# Nanobody substitutions at the interface with albicidin resistance protein

The target is albicidin resistance protein from Enterobacteriaceae.

Target sequence: MLIQVGELAKRAGLTVRTLHHYEQTGLLTPSARSEAGYRLYNLSAVQRLHMIKALAQAGLTLATIKDYLDRQTLSLPELLTQQIDMLNAQLRGCWQAARPTIGAARGAGERQ

Starting nanobody, numbered sequentially like the target: QVQLQESGGGLVQAGGSLRLSCAASGRTDSIYQMGWFRKAPGKEREFVAAIFWNDGSTYYADSVKGRFAFSRDNAKNTVYLQMNSLKPEDTAVYYCVALVLPEGSTYFFSFEYYWGQGTQVTVSS

Modelled complex:
């Protein structure tokens, strides 16, 4: 299976420009090029994009996502815990009195 | 939902040529890509070539680049694999494959493969 960049962007709800950025940063690299030079993505690339989207929806930065996917030195629960800790520190600085009540980490961990 | 009928296989001497055909029928409006795979005895299935239904662009395995040409006849829902400069290592059963990307998936990306029955290509030295 090989999917053209335009179809992949459409189905992922992303722009082709975003997928070009992912290539430039090494987050998601095309699997091949067509005879005309168009970017092509295999099943492994599609699965990686699926994981990138899920982790981004959980609030992880693209740099953290890349590190996780490339090295796999942290488990998914550990990554989500680190994100919660960073978010709480940011909220203490800007939002101390408002006490957020949103359970975002629980939902994100179950979307895989 | 998609039925594939291959033809054009046979016996040919090394250096010769064959043209494989694959006719698609059924829900052909859902086809995203057509391709050829091959299976030789004692080997796993090997990708050969693909053609994208939307724009006719092609992609080839390195082992066949410059020797094989994949084309489509839009009027007949038929694709062709022109195989030139054939070598004994090209001997295999060749399978036509249709890749369908269904709409309305519960996951962001899903796909289905439909396979033809295969056609034998034998290249003698």

All structures and binding outcomes here are model predictions, not measurements.

## CDR2 and the target's N-terminus

The first mutant carries T58->R in CDR2 of the starting binder, which has no reliable pose from which to read contacts. Introduced into this binder, the substitution is predicted to improve binding, making this the current lead. R58 forms no stable contact, so the gain is unexplained.

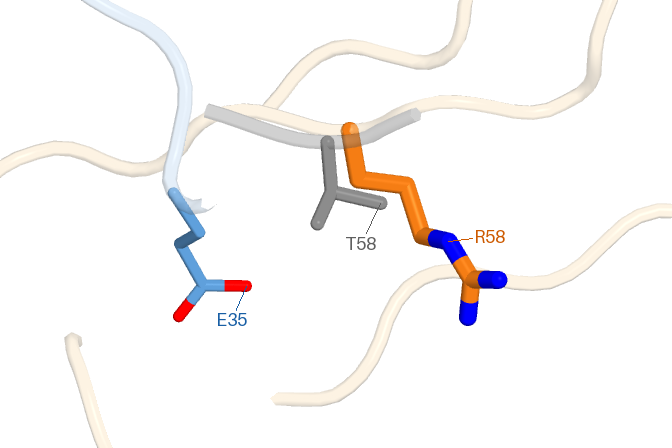
T58->R near target E35, with the old side chain gray, the new one orange and target residues blue. The close-ups each come from a single predicted structure, whose polar contacts are dashed; the text follows the consensus of the predictions, so the two can differ.

The next mutant combines Q33->N, D55->E and L101->P. Binder Q33 contacts target M1 and hydrogen-bonds to the L2 backbone, D55 hydrogen-bonds to target Q4, and L101 contacts target I3, E7 and R11. Predicted binding is much weaker than the current lead's. No reliable pose remains, and no single substitution can be blamed.

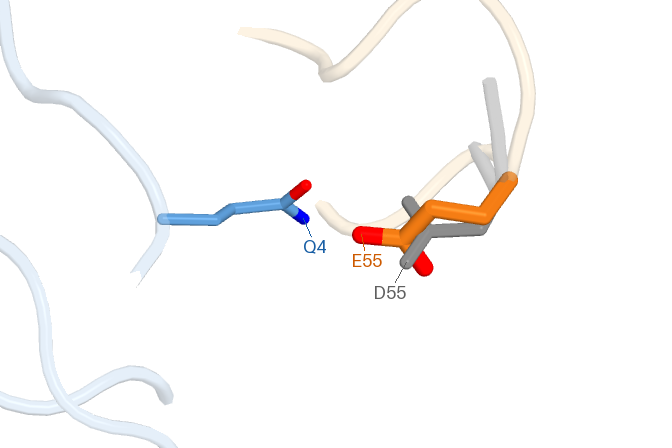
D55->E and target Q4, with the mutant laid onto the earlier pose.

F52->T, N54->L and F111->M enter together. Binder F52 rests against target L2, Q4 and L40, N54 hydrogen-bonds to target Q4, and F111 meets target I3 and L43. Swapped into the current lead, the set sharply impairs modelled binding. The pose becomes uncertain, possibly because aromatic packing and a hydrogen-bonding group go at once.

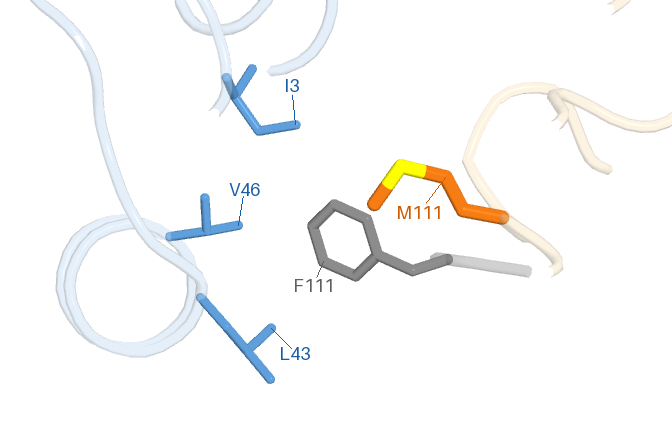
F111->M and target I3, L43 and V46, with the mutant laid onto the earlier pose.

F52->D alone replaces the ring lying against target L2, Q4 and L40. Introducing it greatly decreases predicted affinity, leaving no dependable pose. A short, charged side chain probably cannot cover this largely nonpolar patch.

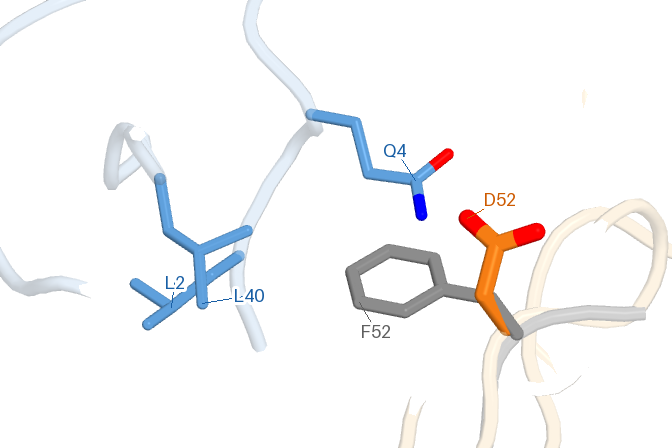
F52->D and target L2, Q4 and L40, with the mutant laid onto the earlier pose.

## CDR3 and the contacts around target Q4

L99->N changes a CDR3 leucine that touches target M1. With it, the binder is predicted to bind more tightly, and the mutant becomes the current lead. N99 only grazes target M1, while binder Y32 gains a hydrogen bond to target Q4. Some CDR3 contacts with target R11 and L43 disappear, so the benefit may be indirect.

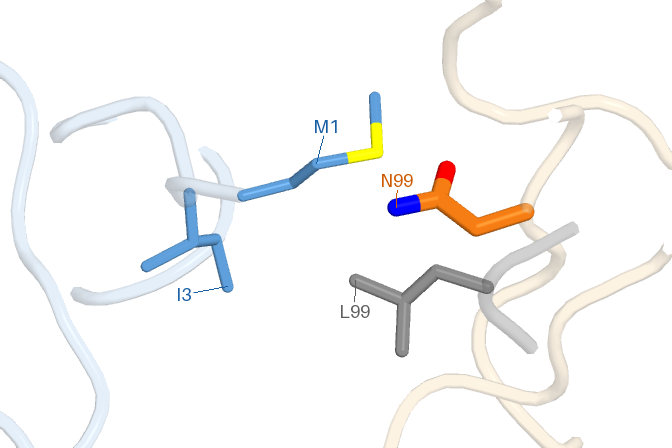
L99->N beside target M1 and I3.

N54->L, S57->D and Y59->F alter CDR2 together. Binder N54 and S57 hydrogen-bond to target Q4, while Y59 contacts target L2 and L40 and hydrogen-bonds to the L2 backbone. Engineered into the current lead, they greatly loosen predicted binding. D57 bonds to target S34 and A36, but L54 makes no lasting contact, F59 packs without the backbone bond, and binder Y32 loses its bond to target Q4. The lost polar contacts may outweigh the new ones.

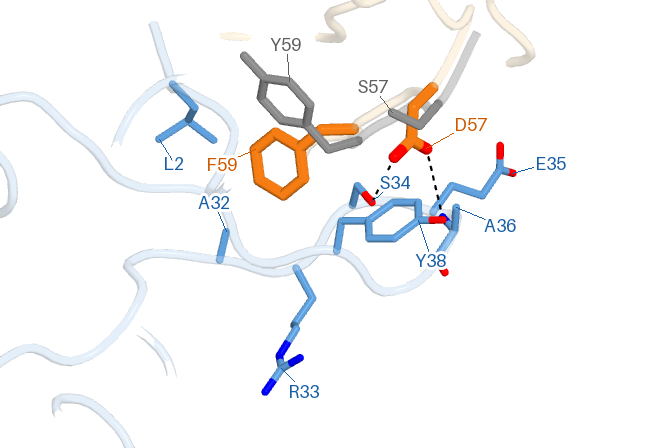
Y59->F and S57->D with target L2, A32, R33, S34, E35, A36 and Y38.

T106->S trims a CDR3 residue with no persistent target contact. It has essentially no effect on predicted binding and is not kept. S106 merely brushes target R11 and A12, suggesting the lost methyl group matters little.

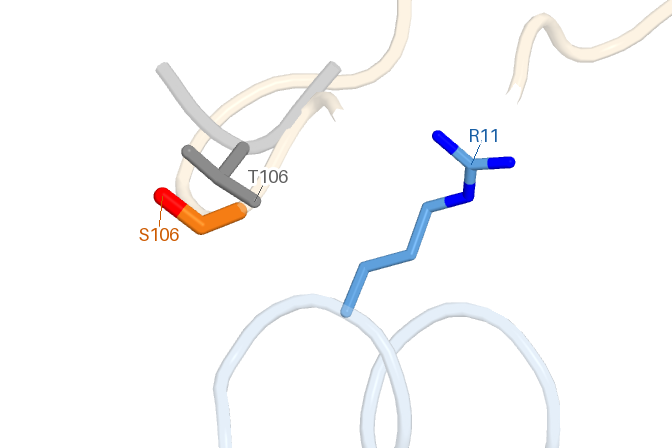
T106->S near target R11.

Y107->R replaces a tyrosine in light contact with target H50. Predicted binding is about unchanged, and the current lead stays. R107 only skims target R11, so neither side chain appears to contribute much here.

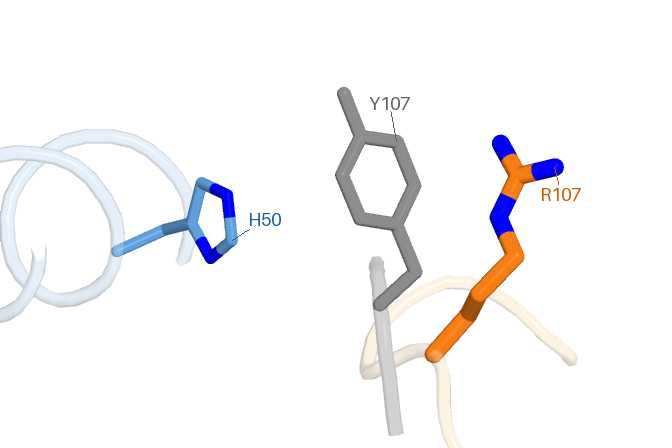
Y107->R near target H50.

## The target's S34–Y38 segment and the edge of CDR3

S57->N replaces the serine that hydrogen-bonds to target Q4. Swapped into the current lead, it scarcely alters modelled binding and is set aside. N57 lies against target Y38, perhaps offsetting the loss of bonds to target Q4 from binder positions 32, 54 and 57.

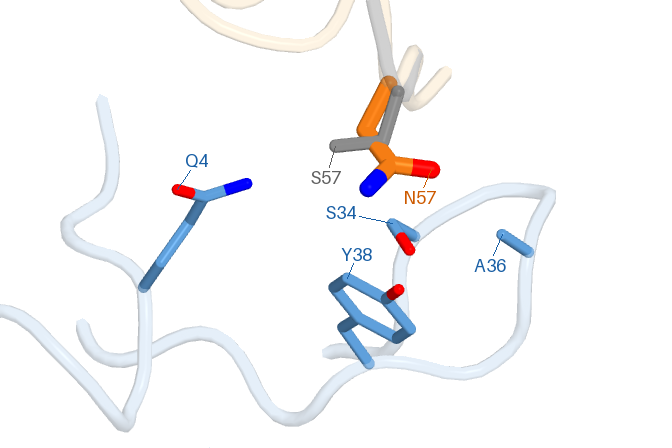
S57->N with target Q4, S34, A36 and Y38.

S57->D alone replaces the same partner of target Q4. Introducing it increases predicted affinity, giving a new current lead. D57 hydrogen-bonds to target S34 and the A36 backbone and nestles against A36, while binder N54 releases target Q4. The carboxylate probably suits these hydrogen-bond donors better than serine or asparagine does. The earlier triple mutant's decline therefore likely involves N54->L, Y59->F or both.

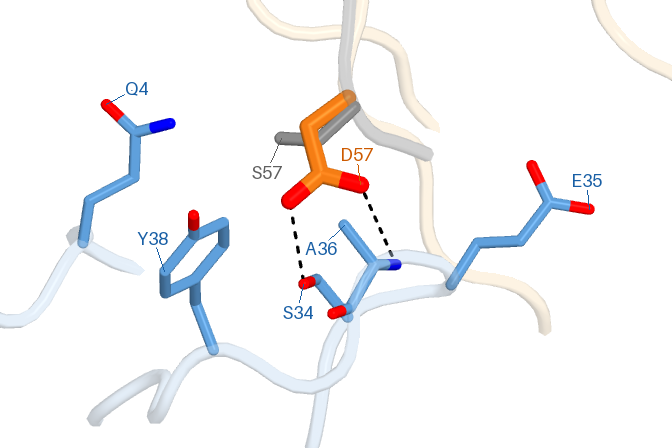
S57->D with target Q4, S34, E35, A36 and Y38.

T106->S returns in this background, where T106 still lacks a stable contact. The binder is expected to bind about as before, and threonine stays. S106 only grazes target R11, again suggesting a peripheral position.

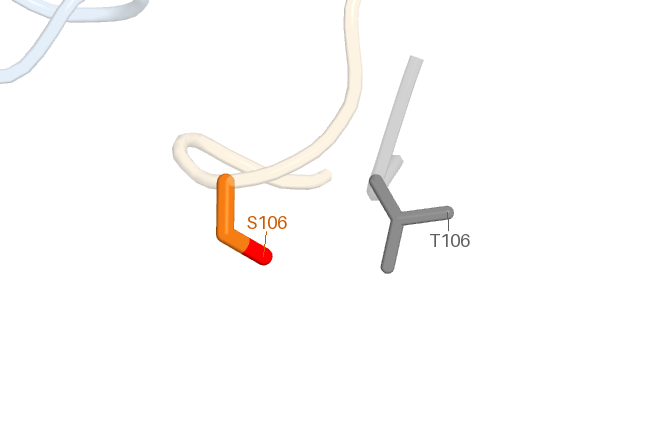
T106->S with the old binder laid onto the new pose and no target residue close enough to draw.

The next mutant combines R58->T, P102->E and Y113->D. Binder R58 now forms a salt bridge and a backbone-to-backbone hydrogen bond with target E35, the P102 backbone bonds to target R11, and Y113 touches target M1. Together the substitutions tighten predicted binding, and all pass into the current lead, restoring the original T58.

T58 keeps the backbone bond, E102 has only marginal contact with target R11, and D113 has no stable partner. Binder F47, Y60 and Y107 gain contacts with target M1, E35 and Q47, respectively. The salt bridge seems dispensable, but no single substitution can be credited.

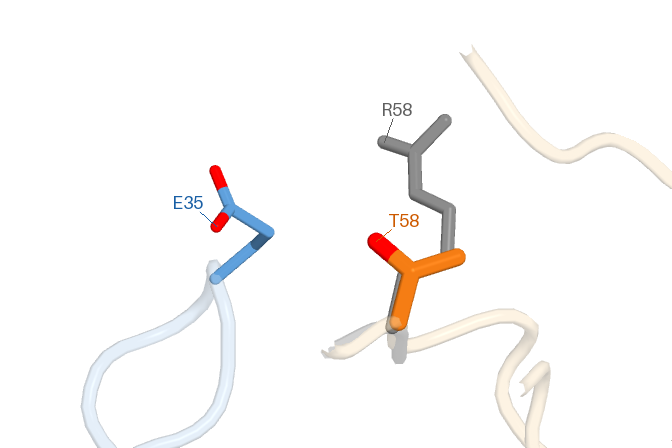
R58->T beside target E35.

## The target's helical face and N-terminal patch

F108->N replaces a CDR3 ring that sits among target R11, A12, V46, L49, H50 and K53. In this binder, it is predicted to impair binding severely. N108 only brushes target R11, probably being too small and polar to fill the site between the helices.

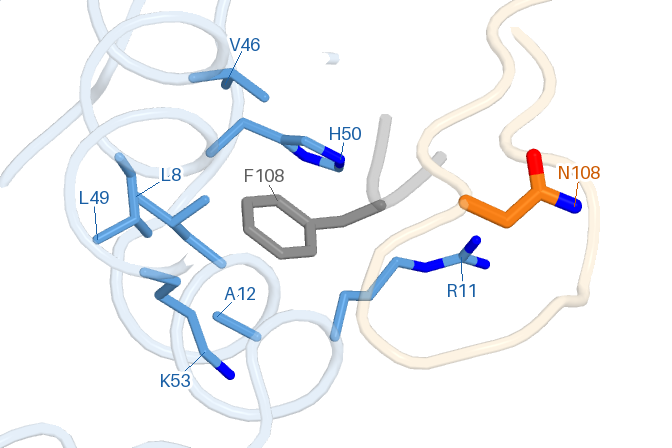
F108->N with target L8, R11, A12, V46, L49, H50 and K53.

Y32->M changes a CDR1 tyrosine that covers target I3, Q4 and E7 and hydrogen-bonds to both the backbone and side chain of Q4. Predicted binding falls far below the current lead's. No reliable pose emerges, plausibly because methionine supplies neither the flat ring nor the hydroxyl.

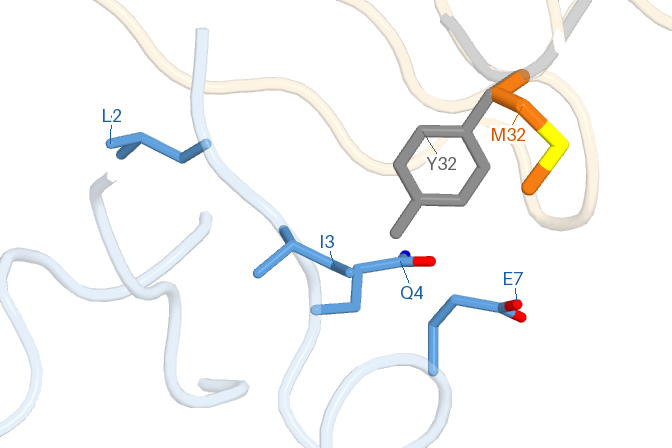
Y32->M and target L2, I3, Q4 and E7, with the mutant laid onto the earlier pose.

L101->E puts a charge where leucine lies against target I3, E7 and R11. Swapped into the current lead, it impairs modelled binding. E101 forms a salt bridge with target R11 but sits close to the negative E7. Repulsion and lost nonpolar packing probably outweigh the bridge.

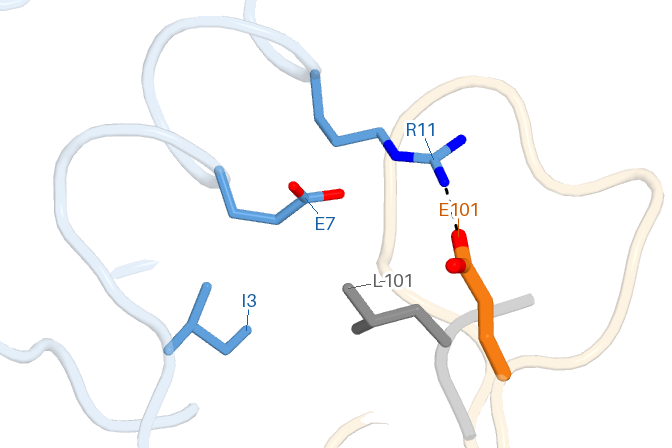
L101->E with target I3, E7 and R11.

F108->H substitutes a smaller, more polar ring at the site spanning target R11 to K53. Introducing it decreases predicted affinity, though less than asparagine does. H108 makes only slight contact with target H50, and new backbone bonds from binder E102 and Y107 apparently fail to compensate. Both replacements suggest a need for hydrophobic bulk.

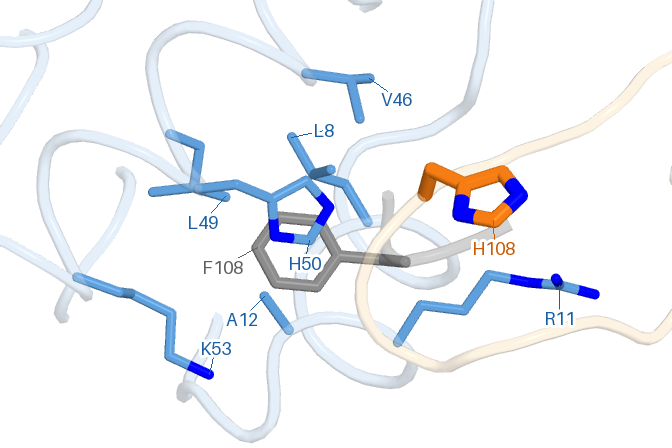
F108->H with target L8, R11, A12, V46, L49, H50 and K53.

G35->I adds a side chain where binder glycine just reaches target M1. The mutant is predicted to bind about as before and is not adopted. I35 presses against target M1, but binder Q33 and F47 lose their packing there, so contacts seem redistributed rather than added.

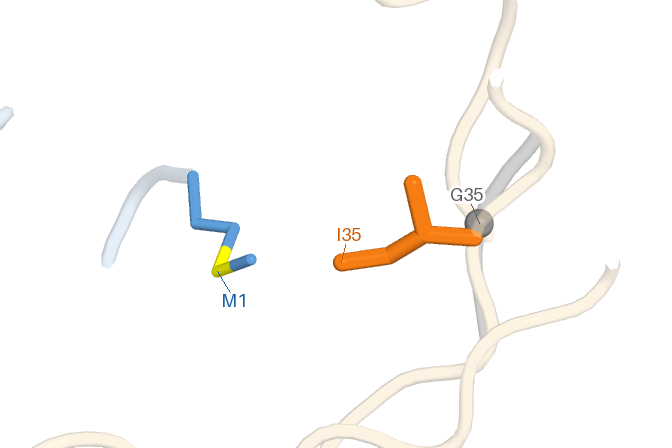
G35->I beside target M1.

F52->L puts an aliphatic side chain in place of the ring now touching target Q4 and L40. Engineered into the current lead, it greatly loosens predicted binding, and the pose becomes unreliable. Since leucine fares poorly as aspartate does, the ring's size and shape probably matter beyond hydrophobicity.

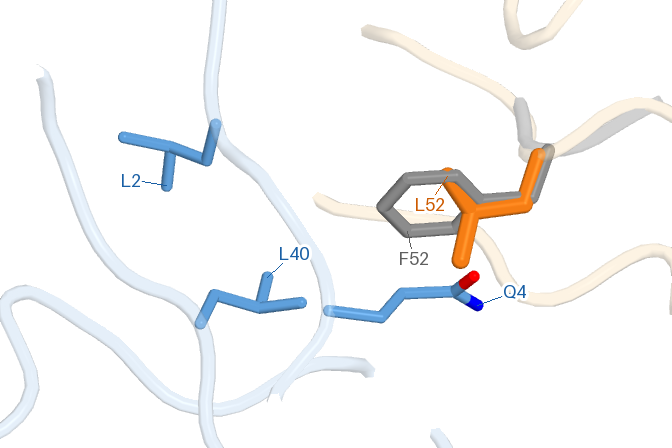
F52->L and target L2, Q4 and L40, with the mutant laid onto the earlier pose.

F109->K replaces a CDR3 ring set against target I3, R11 and V46. It is predicted to impair binding severely. The pose shifts, leaving K109 in glancing contact with target M86. Lysine probably suits neither the nonpolar patch nor the positive charge of target R11.

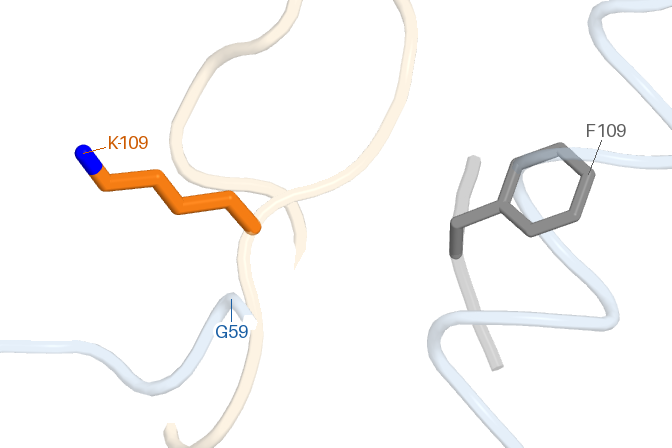
F109->K near target G59, with the old binder laid onto the new pose.

## The final interface

The best design carries S57->D, L99->N, P102->E and Y113->D. It has a confidently modelled interface and is predicted to bind far better than the starting nanobody.

Final sequence: QVQLQESGGGLVQAGGSLRLSCAASGRTDSIYQMGWFRKAPGKEREFVAAIFWNDGDTYYADSVKGRFAFSRDNAKNTVYLQMNSLKPEDTAVYYCVANVLEEGSTYFFSFEDYWGQGTQVTVSS

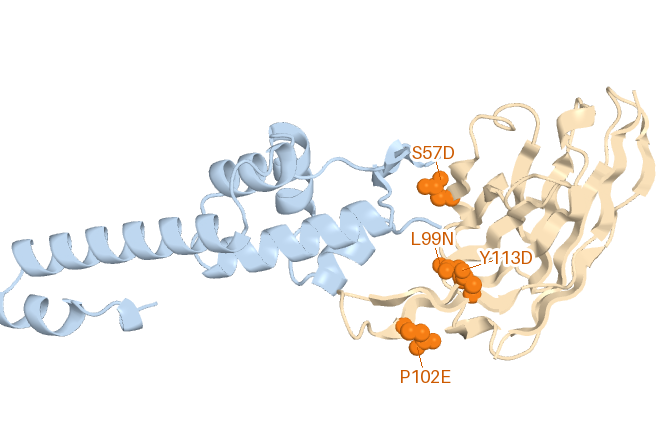
The final complex, with the target pale blue, the binder pale orange and side chains that differ from the start as orange spheres.

## What the target wants from a binder

The predictions favor aromatic side chains at four binder positions: Y32 on target I3, Q4 and E7; F52 on target Q4 and L40; F108 between the target's helices; and F109 on target I3, R11 and V46. Leucine is favored over glutamate at binder position 101.

Among polar residues, they favor D57, which bonds to target S34 and A36, and N99 beside target M1. Binder Q33 and Y59 bond to the target L2 backbone and D55 to target Q4, although none is tested alone. E102 and D113 are supported only as a set with T58. Binder positions 35, 106 and 107 tolerate the substitutions tried.

The predictions argue against replacing the four key rings with smaller, aliphatic or charged side chains, and against placing an acid near target E7, even for a salt bridge to target R11.